A phenylalanine of the target, a PWI domain-containing protein, lay at the centre of the site studied here, surrounded by side chains from two helices of a 70-residue minibinder.

Target sequence: MSGGFFRGTTADQDTRFSNKHAKLLKSQKFPPELENLVDMTKVKMDVMRPWIAHRVTELLGFEDEVLINFIYGLLEEKVVNGKEIQISLTGFMEKNTGKFMKELWTHLLSAQQNASGVPQQFLDAKEEETRKKQEDMDRITRELKRTKEKEGREHDQESVKMLASAIIWVHVLSSNYCRTERLLM

Starting binder sequence: SEEEEDALFFIGQIELILKFLIEKGLVKTKEELEDLAKKLYKKFEKKFPKYAEKYADKFLEIYKKYAKLV

A model of the two together, with the target as the first chain:
């Protein structure tokens, strides 16, 4: 942290930076999760990067590419210290820093425990999405059957095919428009 | 003053971000470095408007320092 901040700095300037850093280490509230170091060789960052970008953007209310890339770089070390990362982010994420760090570290610790390197919550969210899609398909099937029984004296097969096509088209639109799986990973 | 000490600490953190992104290969051209430096100065100006003009030359100095490395 100390080297290279200001060329030609006096001892007072270096002391002021070091003192401020030490004050933040003592005074800042750290989520308990940050007591644990993370071995980044056990974490699949390909899934973490989209989540980081999305979550930082949600918390700030705008996309900050500089901050997002800085976070990616901080996590490229072999072993990472969450308390040092939180101090580095406090000036830029302000009130959101603790919340973000707690969520980030929860995911990193979870990913570290899985053989896949993927946080368990990401895996659970994907399984739930698959289940809901199956439930939607089952509901559509029941509705088509109920509609056919109610309208049974007309073009049964043609009406069912037309209704099913319309519902499928709406599902395709919703999936393409939302792209939730890529943003939540 | 305490506000000025906070401003100087923030400038230190900004230089760290710039240095770190260059070292990680995330800033590869002088154009990218100039864009990054401008964005970082705007963050400083927004947070410490009273000190923006006073320390503008320091941001130019930081850009020139790291432009040699890109």
């Amino acid at each position: 942290m100390s080297g290279g901040f200001f060329r030609g700095t006096t001892a007072d300037q270096d002391t002021r930076f070091s003192n401020k850093h030490a004050k933040l280490l003592k005074s800042q509230k750290f989520p308990p999760e940050l007591e644990n170091l993370v071995d980044m060789t056990k974490v699949k960052m390909d899934v973490m990067r989209p989540w980081i970008a999305h979550r930082v953007t949600e918390l700030l209310g705008f996309e900050d590419e500089v901050l997002i890339n800085f976070i990616y770089g901080l996590l490229e070390e072999k072993v990472v210290n969450g308390k040092e990362i939180q101090i580095s982010l406090t000036g830029f994420m302000e009130k959101n820093t603790g919340k973000f760090m707690k969520e980030l570290w929860t995911h990193l610790l979870s990913a570290q425990q899985n053989a896949s390197g993927v946080p368990q919550q990401f895996l659970d969210a994907k399984e739930e999405e698959t289940r809901k899609k199956q439930e939607d398909m089952d509901r559509i099937t029941r509705e088509l059957k109920r509609t056919k029984e109610k309208e049974g004296r007309e073009h049964d097969q043609e009406s069912v095919k037309m209704l099913a096509s319309a519902i499928i088209w709406v599902h395709v639109l919703s999936s393409n428009y939302c792209r939730t799986e890529r943003l939540l990973m | 003053s305490e506000e000025e000490e906070d401003a100087l600490f923030f400038i230190g953190q900004i230089e760290l971000i710039l240095k770190f992104l260059i070292e990680k290969g995330l800033v590869k051209t002088k154009e990218e470095l100039e864009d990054l430096a401008k964005k970082l100065y705007k963050k400083f100006e927004k947070k410490f408007p009273k000190y923006a003009e006073k320390y503008a030359d320091k941001f130019l100095e930081i850009y020139k320092k790291y432009a040699k490395l890109v």

That residue, Phe92, formed a hydrophobic surface with target Phe70, along which the binder's first helix lay. Around it, target Lys20, Asp64, Glu77 and Glu94 formed salt bridges with the binder. All structures and binding effects described here were computed by a predictive model, not measured in a laboratory. Each mutant was built from, and compared with, the best design so far, termed the reference. Substitutions always refer to the binder.

## Gly12Lys+Lys47Val

Gly12, in helix 1, grazed target Phe5, Phe6 and Phe17, while Lys47, in helix 2, hydrogen-bonded to the backbone of target Gly91 and formed a salt bridge with Glu94. Gly12Lys+Lys47Val was predicted to render the binder far less potent at binding the target. The mutant could not be placed reliably on the target, so no contacts were available to apportion the loss.

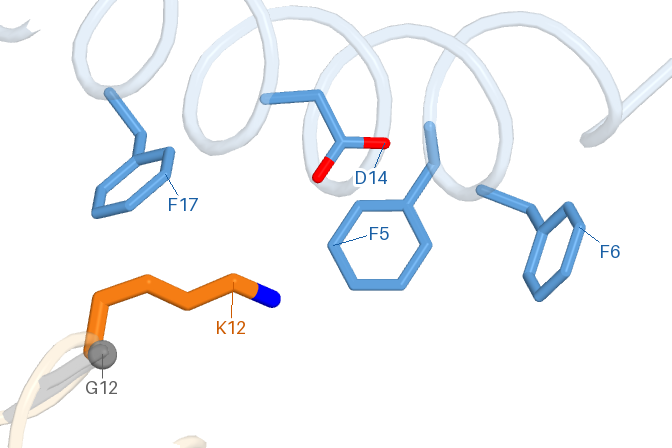
Gly12Lys, with the old residue in gray, the new side chain in orange and target Phe5, Phe6, Asp14 and Phe17 in blue. Only one of the repeated predictions is pictured each time, with dashes for its possible hydrogen bonds; the discussion ignores those that don't recur across predictions.

## Glu5Gln

Glu5, early in helix 1, had no persistent partner on the target. According to the prediction, the Glu5Gln variant bound worse than the reference. The glutamine found no partner either, so the contacts did not explain the result, although a longer-range attraction to nearby basic target residues may have been lost.

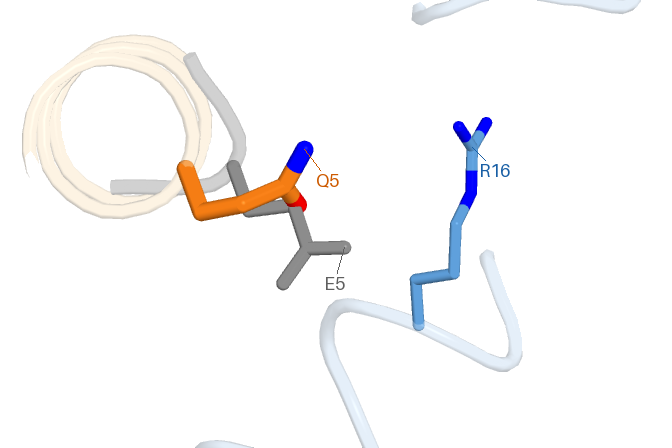
Glu5Gln beside target Arg16.

## Lys43Ser+Lys47Glu

In helix 2, Lys43 paired with target Asp64 and rested against Phe92, while Lys47 engaged target Gly91 and Glu94. When the Lys43Ser+Lys47Glu variant was assessed against the reference, its predicted binding was judged far worse. No dependable bound arrangement emerged. Serine was probably too short to replace the lysine, and glutamate may have repelled target Glu94, but the two effects were not separated.

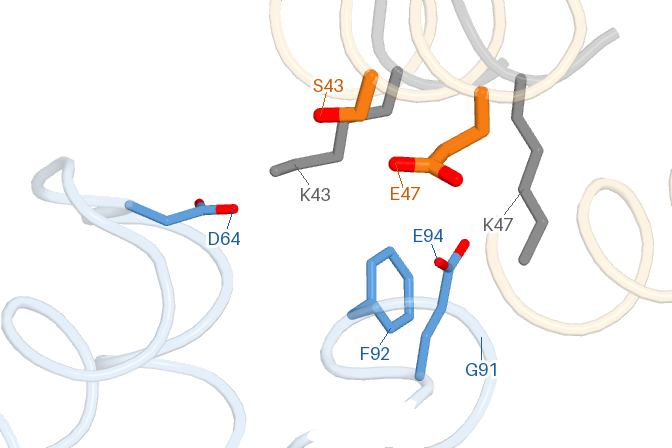
Lys43Ser+Lys47Glu with target Asp64, Gly91, Phe92 and Glu94.

## Gly12Lys

Here Gly12, with its marginal contacts to target Phe5, Phe6 and Phe17, was replaced alone. With Gly12Lys in place, computed binding was weaker than for the reference. The lysine lay against target Phe17, where a long, charged side chain may have been awkward to accommodate. The loss was milder than in the first mutant, suggesting that Lys47Val had contributed there.

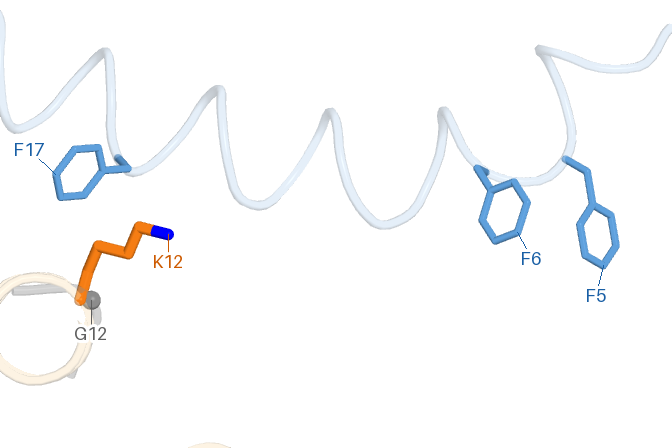
Gly12Lys among target Phe5, Phe6 and Phe17.

## Leu26Tyr

Leu26, in the loop after helix 1, only brushed target Asn69. Put simply, Leu26Tyr was predicted to make the binder stick more tightly. The tyrosine lay against target Asn69 and Glu76 and hydrogen-bonded to the latter. Its ring and hydroxyl apparently reached a polar edge that leucine could not use. This mutant became the reference.

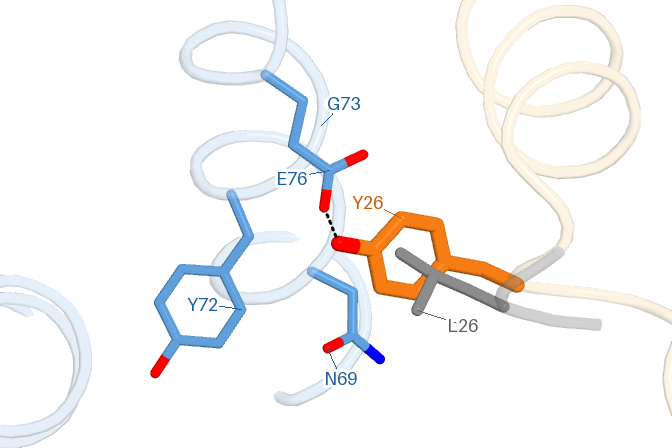
Leu26Tyr with target Asn69, Tyr72, Gly73 and Glu76.

## Gln13Asn+Leu16Lys

In mid-helix 1, Gln13 contacted target Phe17 and Phe92 and hydrogen-bonded to the Ile87 backbone, while Leu16 met target Thr10 and Phe17. Gln13Asn+Leu16Lys rendered the modelled binder far less potent than the reference. Asn13 retained only target Phe92, and Lys16 scarcely reached target Phe70 and Ser88. An amide lacking its hydrogen bond may have been costly in these aromatic surroundings, though the lost leucine contacts could also have mattered.

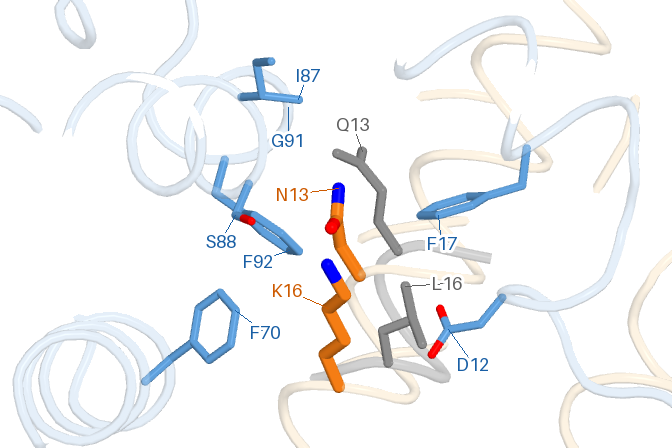
Gln13Asn+Leu16Lys with target residues including Phe17, Phe70, Ile87, Ser88 and Phe92.

## Lys47Val

Lys47, the partner of target Glu94 and the Gly91 backbone, was next substituted alone. The prediction had the Lys47Val variant binding far worse than the reference. Valine made only glancing contact with those residues, and binder Gln13 lost its contact with target Phe92. The lysine's length and charged amine thus seemed to anchor this side of the interface.

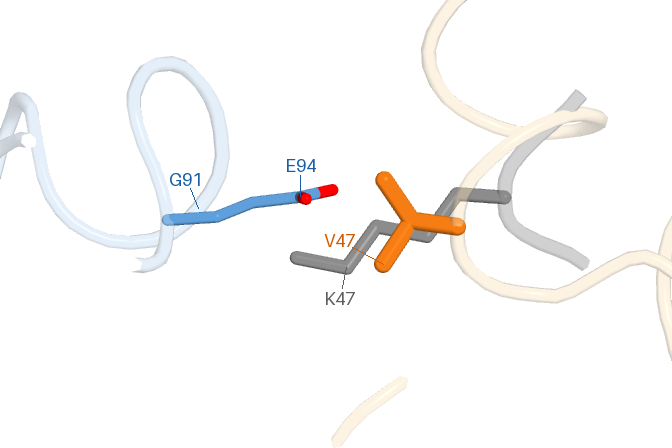
Lys47Val opposite target Gly91 and Glu94.

## Ile17Phe+Lys24Gln

On helix 1, Ile17 sat against target Phe70 and Phe92, and Lys24 formed a salt bridge with target Glu77. Set against the reference, the Ile17Phe+Lys24Gln variant was judged far worse in computed binding. Phe17 of the binder kept both aromatic contacts and added target Val66, but binder Phe10 and Gln13 parted from target Phe92, and binder Phe20 from target Leu74. Gln24 made no salt bridge. The larger ring may have displaced the helix, although its effect could not be distinguished from that of the lost charge.

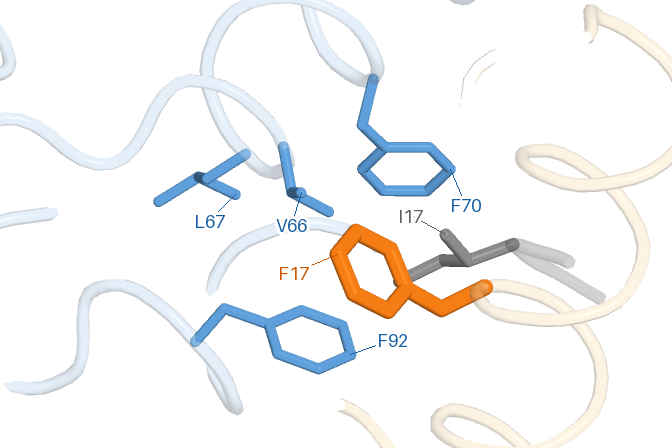
Ile17Phe with target Val66, Leu67, Phe70 and Phe92.

## Lys24Arg

Lys24, paired with target Glu77, was exchanged for another basic residue. With Lys24Arg in place, predicted binding was about the same as for the reference. Arginine formed salt bridges with both target Glu76 and Glu77 and hydrogen-bonded to the Gly73 backbone. Competition with water may have offset these extra polar contacts, and the mutant was not retained.

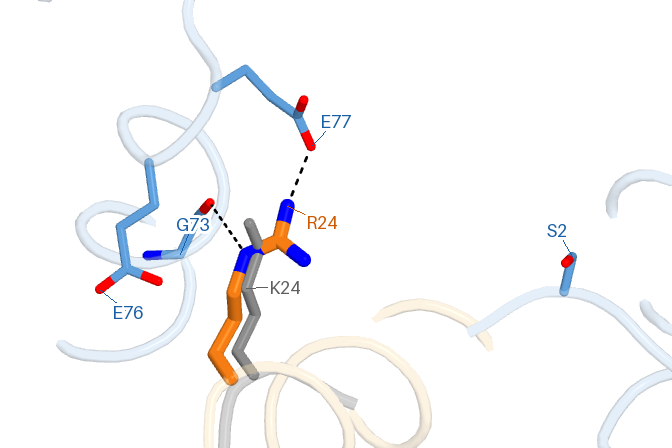
Lys24Arg with target Ser2, Gly73, Glu76 and Glu77.

## Phe20Tyr+Lys24Arg

The same arginine was combined with a substitution one helical turn away at Phe20, which covered target Phe70, Gly73 and Leu74. In short, Phe20Tyr+Lys24Arg was expected to make the binder hold the target more tightly. Tyr20 preserved the ring's contacts, while Arg24 engaged target Glu76, Glu77 and the backbones of Gly73 and Glu76. Binder Phe9, Gln13 and Tyr26 gained contacts with target Ile87, Ser88 and Tyr72, respectively. Since arginine alone had been neutral, the gain probably arose from the tyrosine or from the pairing. Both substitutions entered the reference.

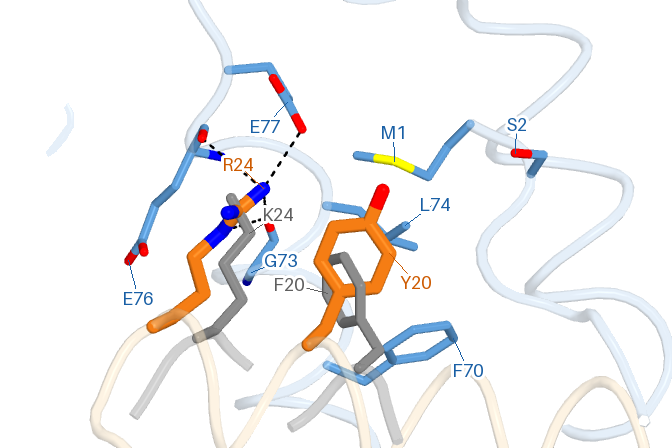
Phe20Tyr+Lys24Arg with target residues including Phe70, Gly73, Leu74, Glu76 and Glu77.

## Lys19Ser

Lys19, in helix 1, made no lasting contact with the target. Lys19Ser rendered the binder neither more nor less potent in the prediction. Serine skimmed target Arg7, while binder Glu15 gained contacts with target Thr9 and Thr10, and binder Leu16 with target Phe6. These brought no evident benefit, and lysine was kept.

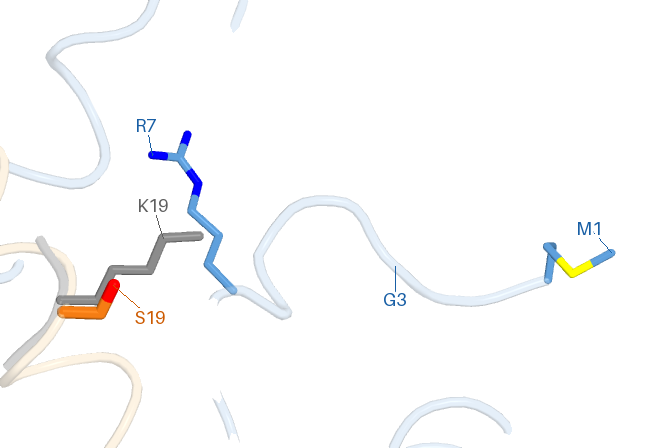
Lys19Ser near target Met1, Gly3 and Arg7.

## Leu21Ile

Leu21, late in helix 1, leaned on target Asn69. According to the prediction, the Leu21Ile variant bound worse than the reference. Isoleucine kept that contact, but binder Phe9 lost target Ile87, and binder Gln13 lost its hydrogen bond to target Ser88. Branching closer to the backbone may have altered how the helix was seated.

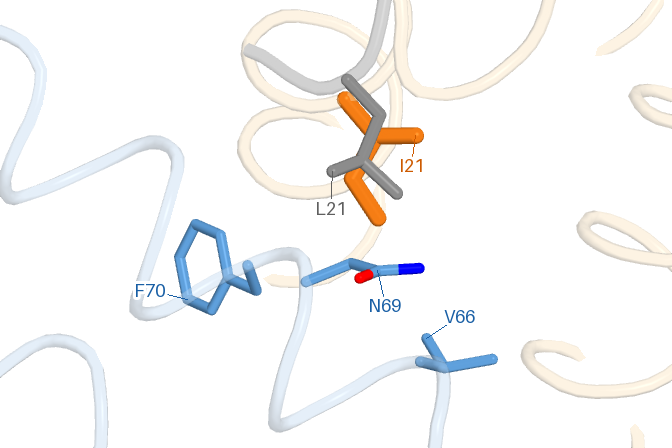
Leu21Ile with target Val66, Asn69 and Phe70.

## Leu16Lys+Arg24Lys

In the current reference, Leu16 only grazed target Phe70, whereas Arg24 engaged target Gly73, Glu76 and Glu77. The Leu16Lys+Arg24Lys variant was compared with it, and its modelled binding was judged equivalent. Lys16 lay along target Phe70 and hydrogen-bonded to Ser88, while Lys24 kept the salt bridge to target Glu77. Unless opposing effects cancelled, both lysines were tolerated, which pointed tentatively to Gln13Asn as the source of the earlier loss with Leu16Lys. The reference was unchanged.

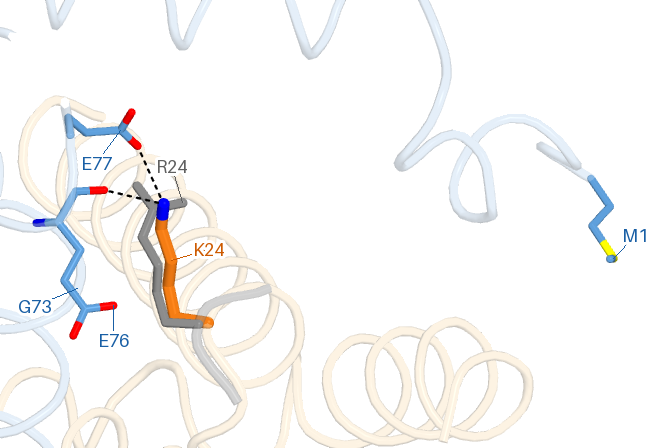
Arg24Lys with target Met1, Gly73, Glu76 and Glu77.

## Gln13Val

Gln13 now hydrogen-bonded to the backbones of target Ile87 and Ser88 and touched Phe92. With Gln13Val in place, predicted binding was stronger than for the reference. Valine gave up those bonds and nestled among target Phe6, Phe70, Ser88 and Phe92. Binder Glu15 also gained contacts with target Thr9, Thr10 and Ala11, although some packing elsewhere against target Val66 and Phe70 was lost. A compact nonpolar side chain apparently suited this aromatic pocket better than an amide, and the substitution was carried forward.

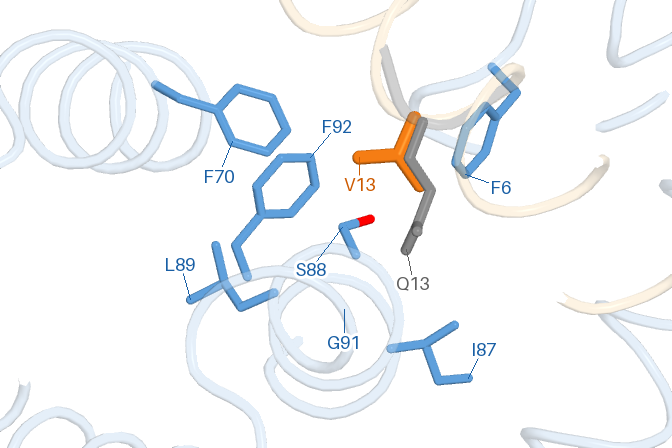
Gln13Val with target residues including Phe6, Phe70, Ile87, Ser88 and Phe92.

## Tyr63Phe

Tyr63, in helix 4, had no stable contact with the target. Put simply, Tyr63Phe left the modelled binder sticking just as before. Phenylalanine likewise stayed clear of the target, so the hydroxyl seemed immaterial to binding. The substitution was not adopted.

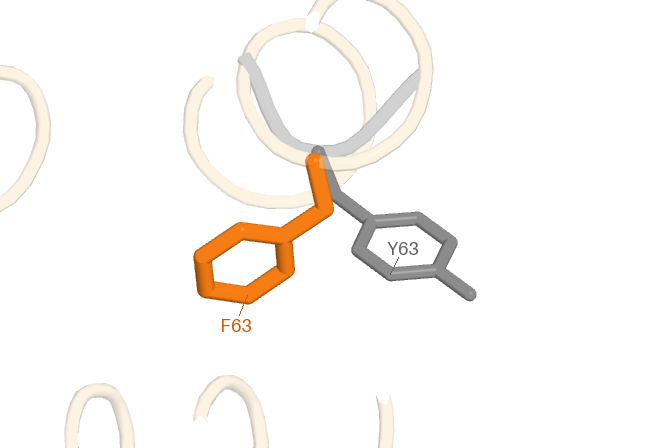
Tyr63Phe, with no target residue near enough to be drawn.

## Leu36Ala

Leu36, in helix 2, rested on target Val66. Leu36Ala was computed to render the binder neither more nor less potent. Alanine hardly reached that valine, but binder Lys19, Tyr20 and Arg24 gained contacts with target Phe5, Phe70 and Gly73, respectively. The leucine contact was presumably minor or compensated, and the reference stood.

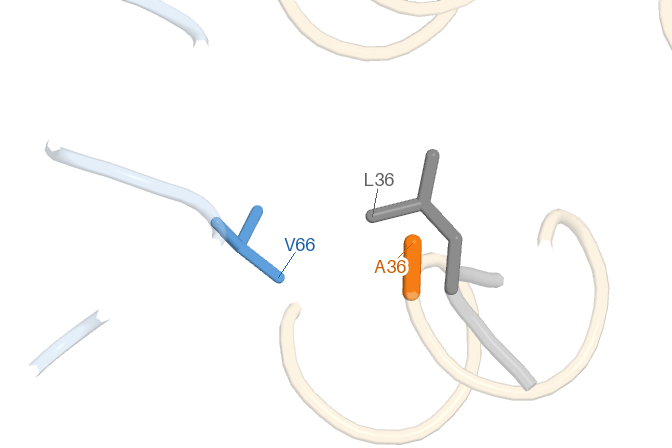
Leu36Ala opposite target Val66.

## Phe9Gln+Leu36Val

Phe9, in helix 1, spread across target Phe17, Lys20, His21, Leu24 and Ile87, and Leu36 met target Val66. According to the prediction, the Phe9Gln+Leu36Val variant bound no differently from the reference. Gln9 retained only target Phe17 and Leu24, while Val36 still reached target Val66. The broad footprint of binder Phe9 may therefore have overstated its importance. Neither substitution was kept.

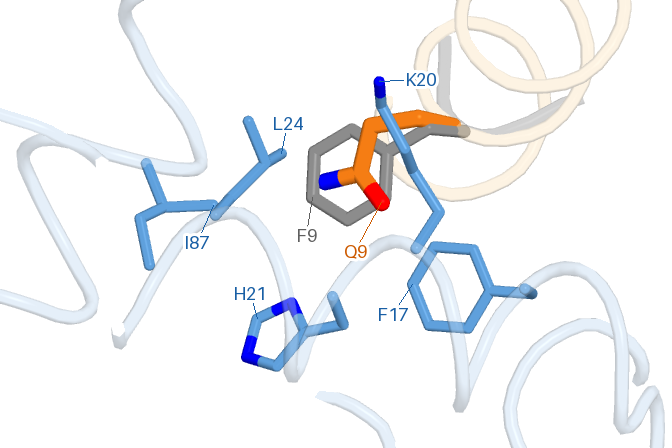
Phe9Gln with target Phe17, Lys20, His21, Leu24 and Ile87.

## Tyr20Val

Tyr20 lay against target Phe5, Gly73 and Leu74 and hydrogen-bonded to Glu77. The Tyr20Val variant was weighed against the reference, and its predicted binding was judged equivalent. Valine contacted target Phe70 and Gly73, while binder Lys19 and Arg24 gained contacts with target Phe5 and Gly73, respectively. Neither ring nor hydroxyl appeared essential in this background, perhaps because the altered packing compensated. Tyrosine was retained.

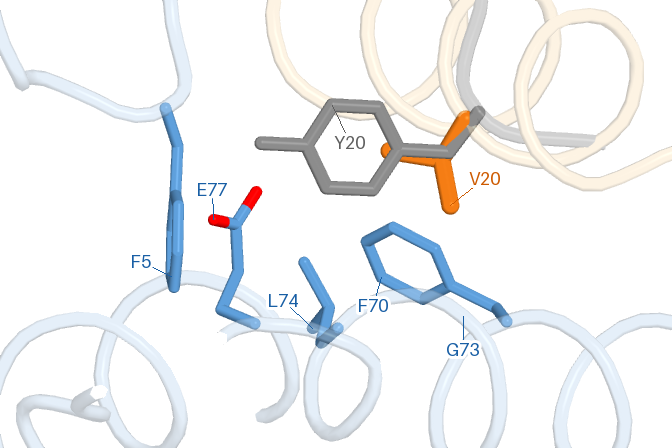
Tyr20Val with target Phe5, Phe70, Gly73, Leu74 and Glu77.

## The resulting design and the target's preferences

The best design carried Gln13Val+Phe20Tyr+Lys24Arg+Leu26Tyr. It was predicted to bind far better than the starting binder, and its interface was modelled with confidence.

Final binder sequence: SEEEEDALFFIGVIELILKYLIERGYVKTKEELEDLAKKLYKKFEKKFPKYAEKYADKFLEIYKKYAKLV

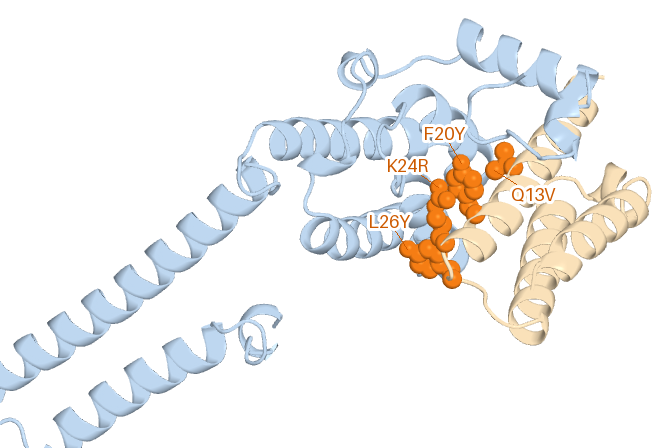
The final complex, with the target in pale blue, the binder in pale orange and the side chains that differ from the start as orange spheres.

The predictions favored a binder whose first helix presented compact hydrophobic side chains, Val13 and Ile17, to target Phe70 and Phe92, with leucine rather than isoleucine at position 21. Polar anchors flanked this core. On one side, binder Lys47 reached target Gly91 and Glu94, accompanied by binder Lys43, which paired with target Asp64 but was never tested alone. On the other, binder Tyr26 reached target Asn69 and Glu76, and a basic residue at position 24 faced target Glu77. Tyr20 and Arg24 were favored when introduced together, although each was later replaced without evident cost. Binder positions 9, 19, 36 and 63 tolerated the substitutions tried, as did position 16 in one background.

The predictions disfavored removing binder Lys47, neutralizing Glu5 or replacing Gly12 with lysine. Asparagine at position 13, phenylalanine at 17, glutamine at 24 and serine at 43 also appeared best avoided, though each was seen only in a double mutant. Overall, the modelled target favored a close nonpolar fit at its aromatic centre and well-placed polar partners at its edges, and extra contacts alone did not ensure a gain.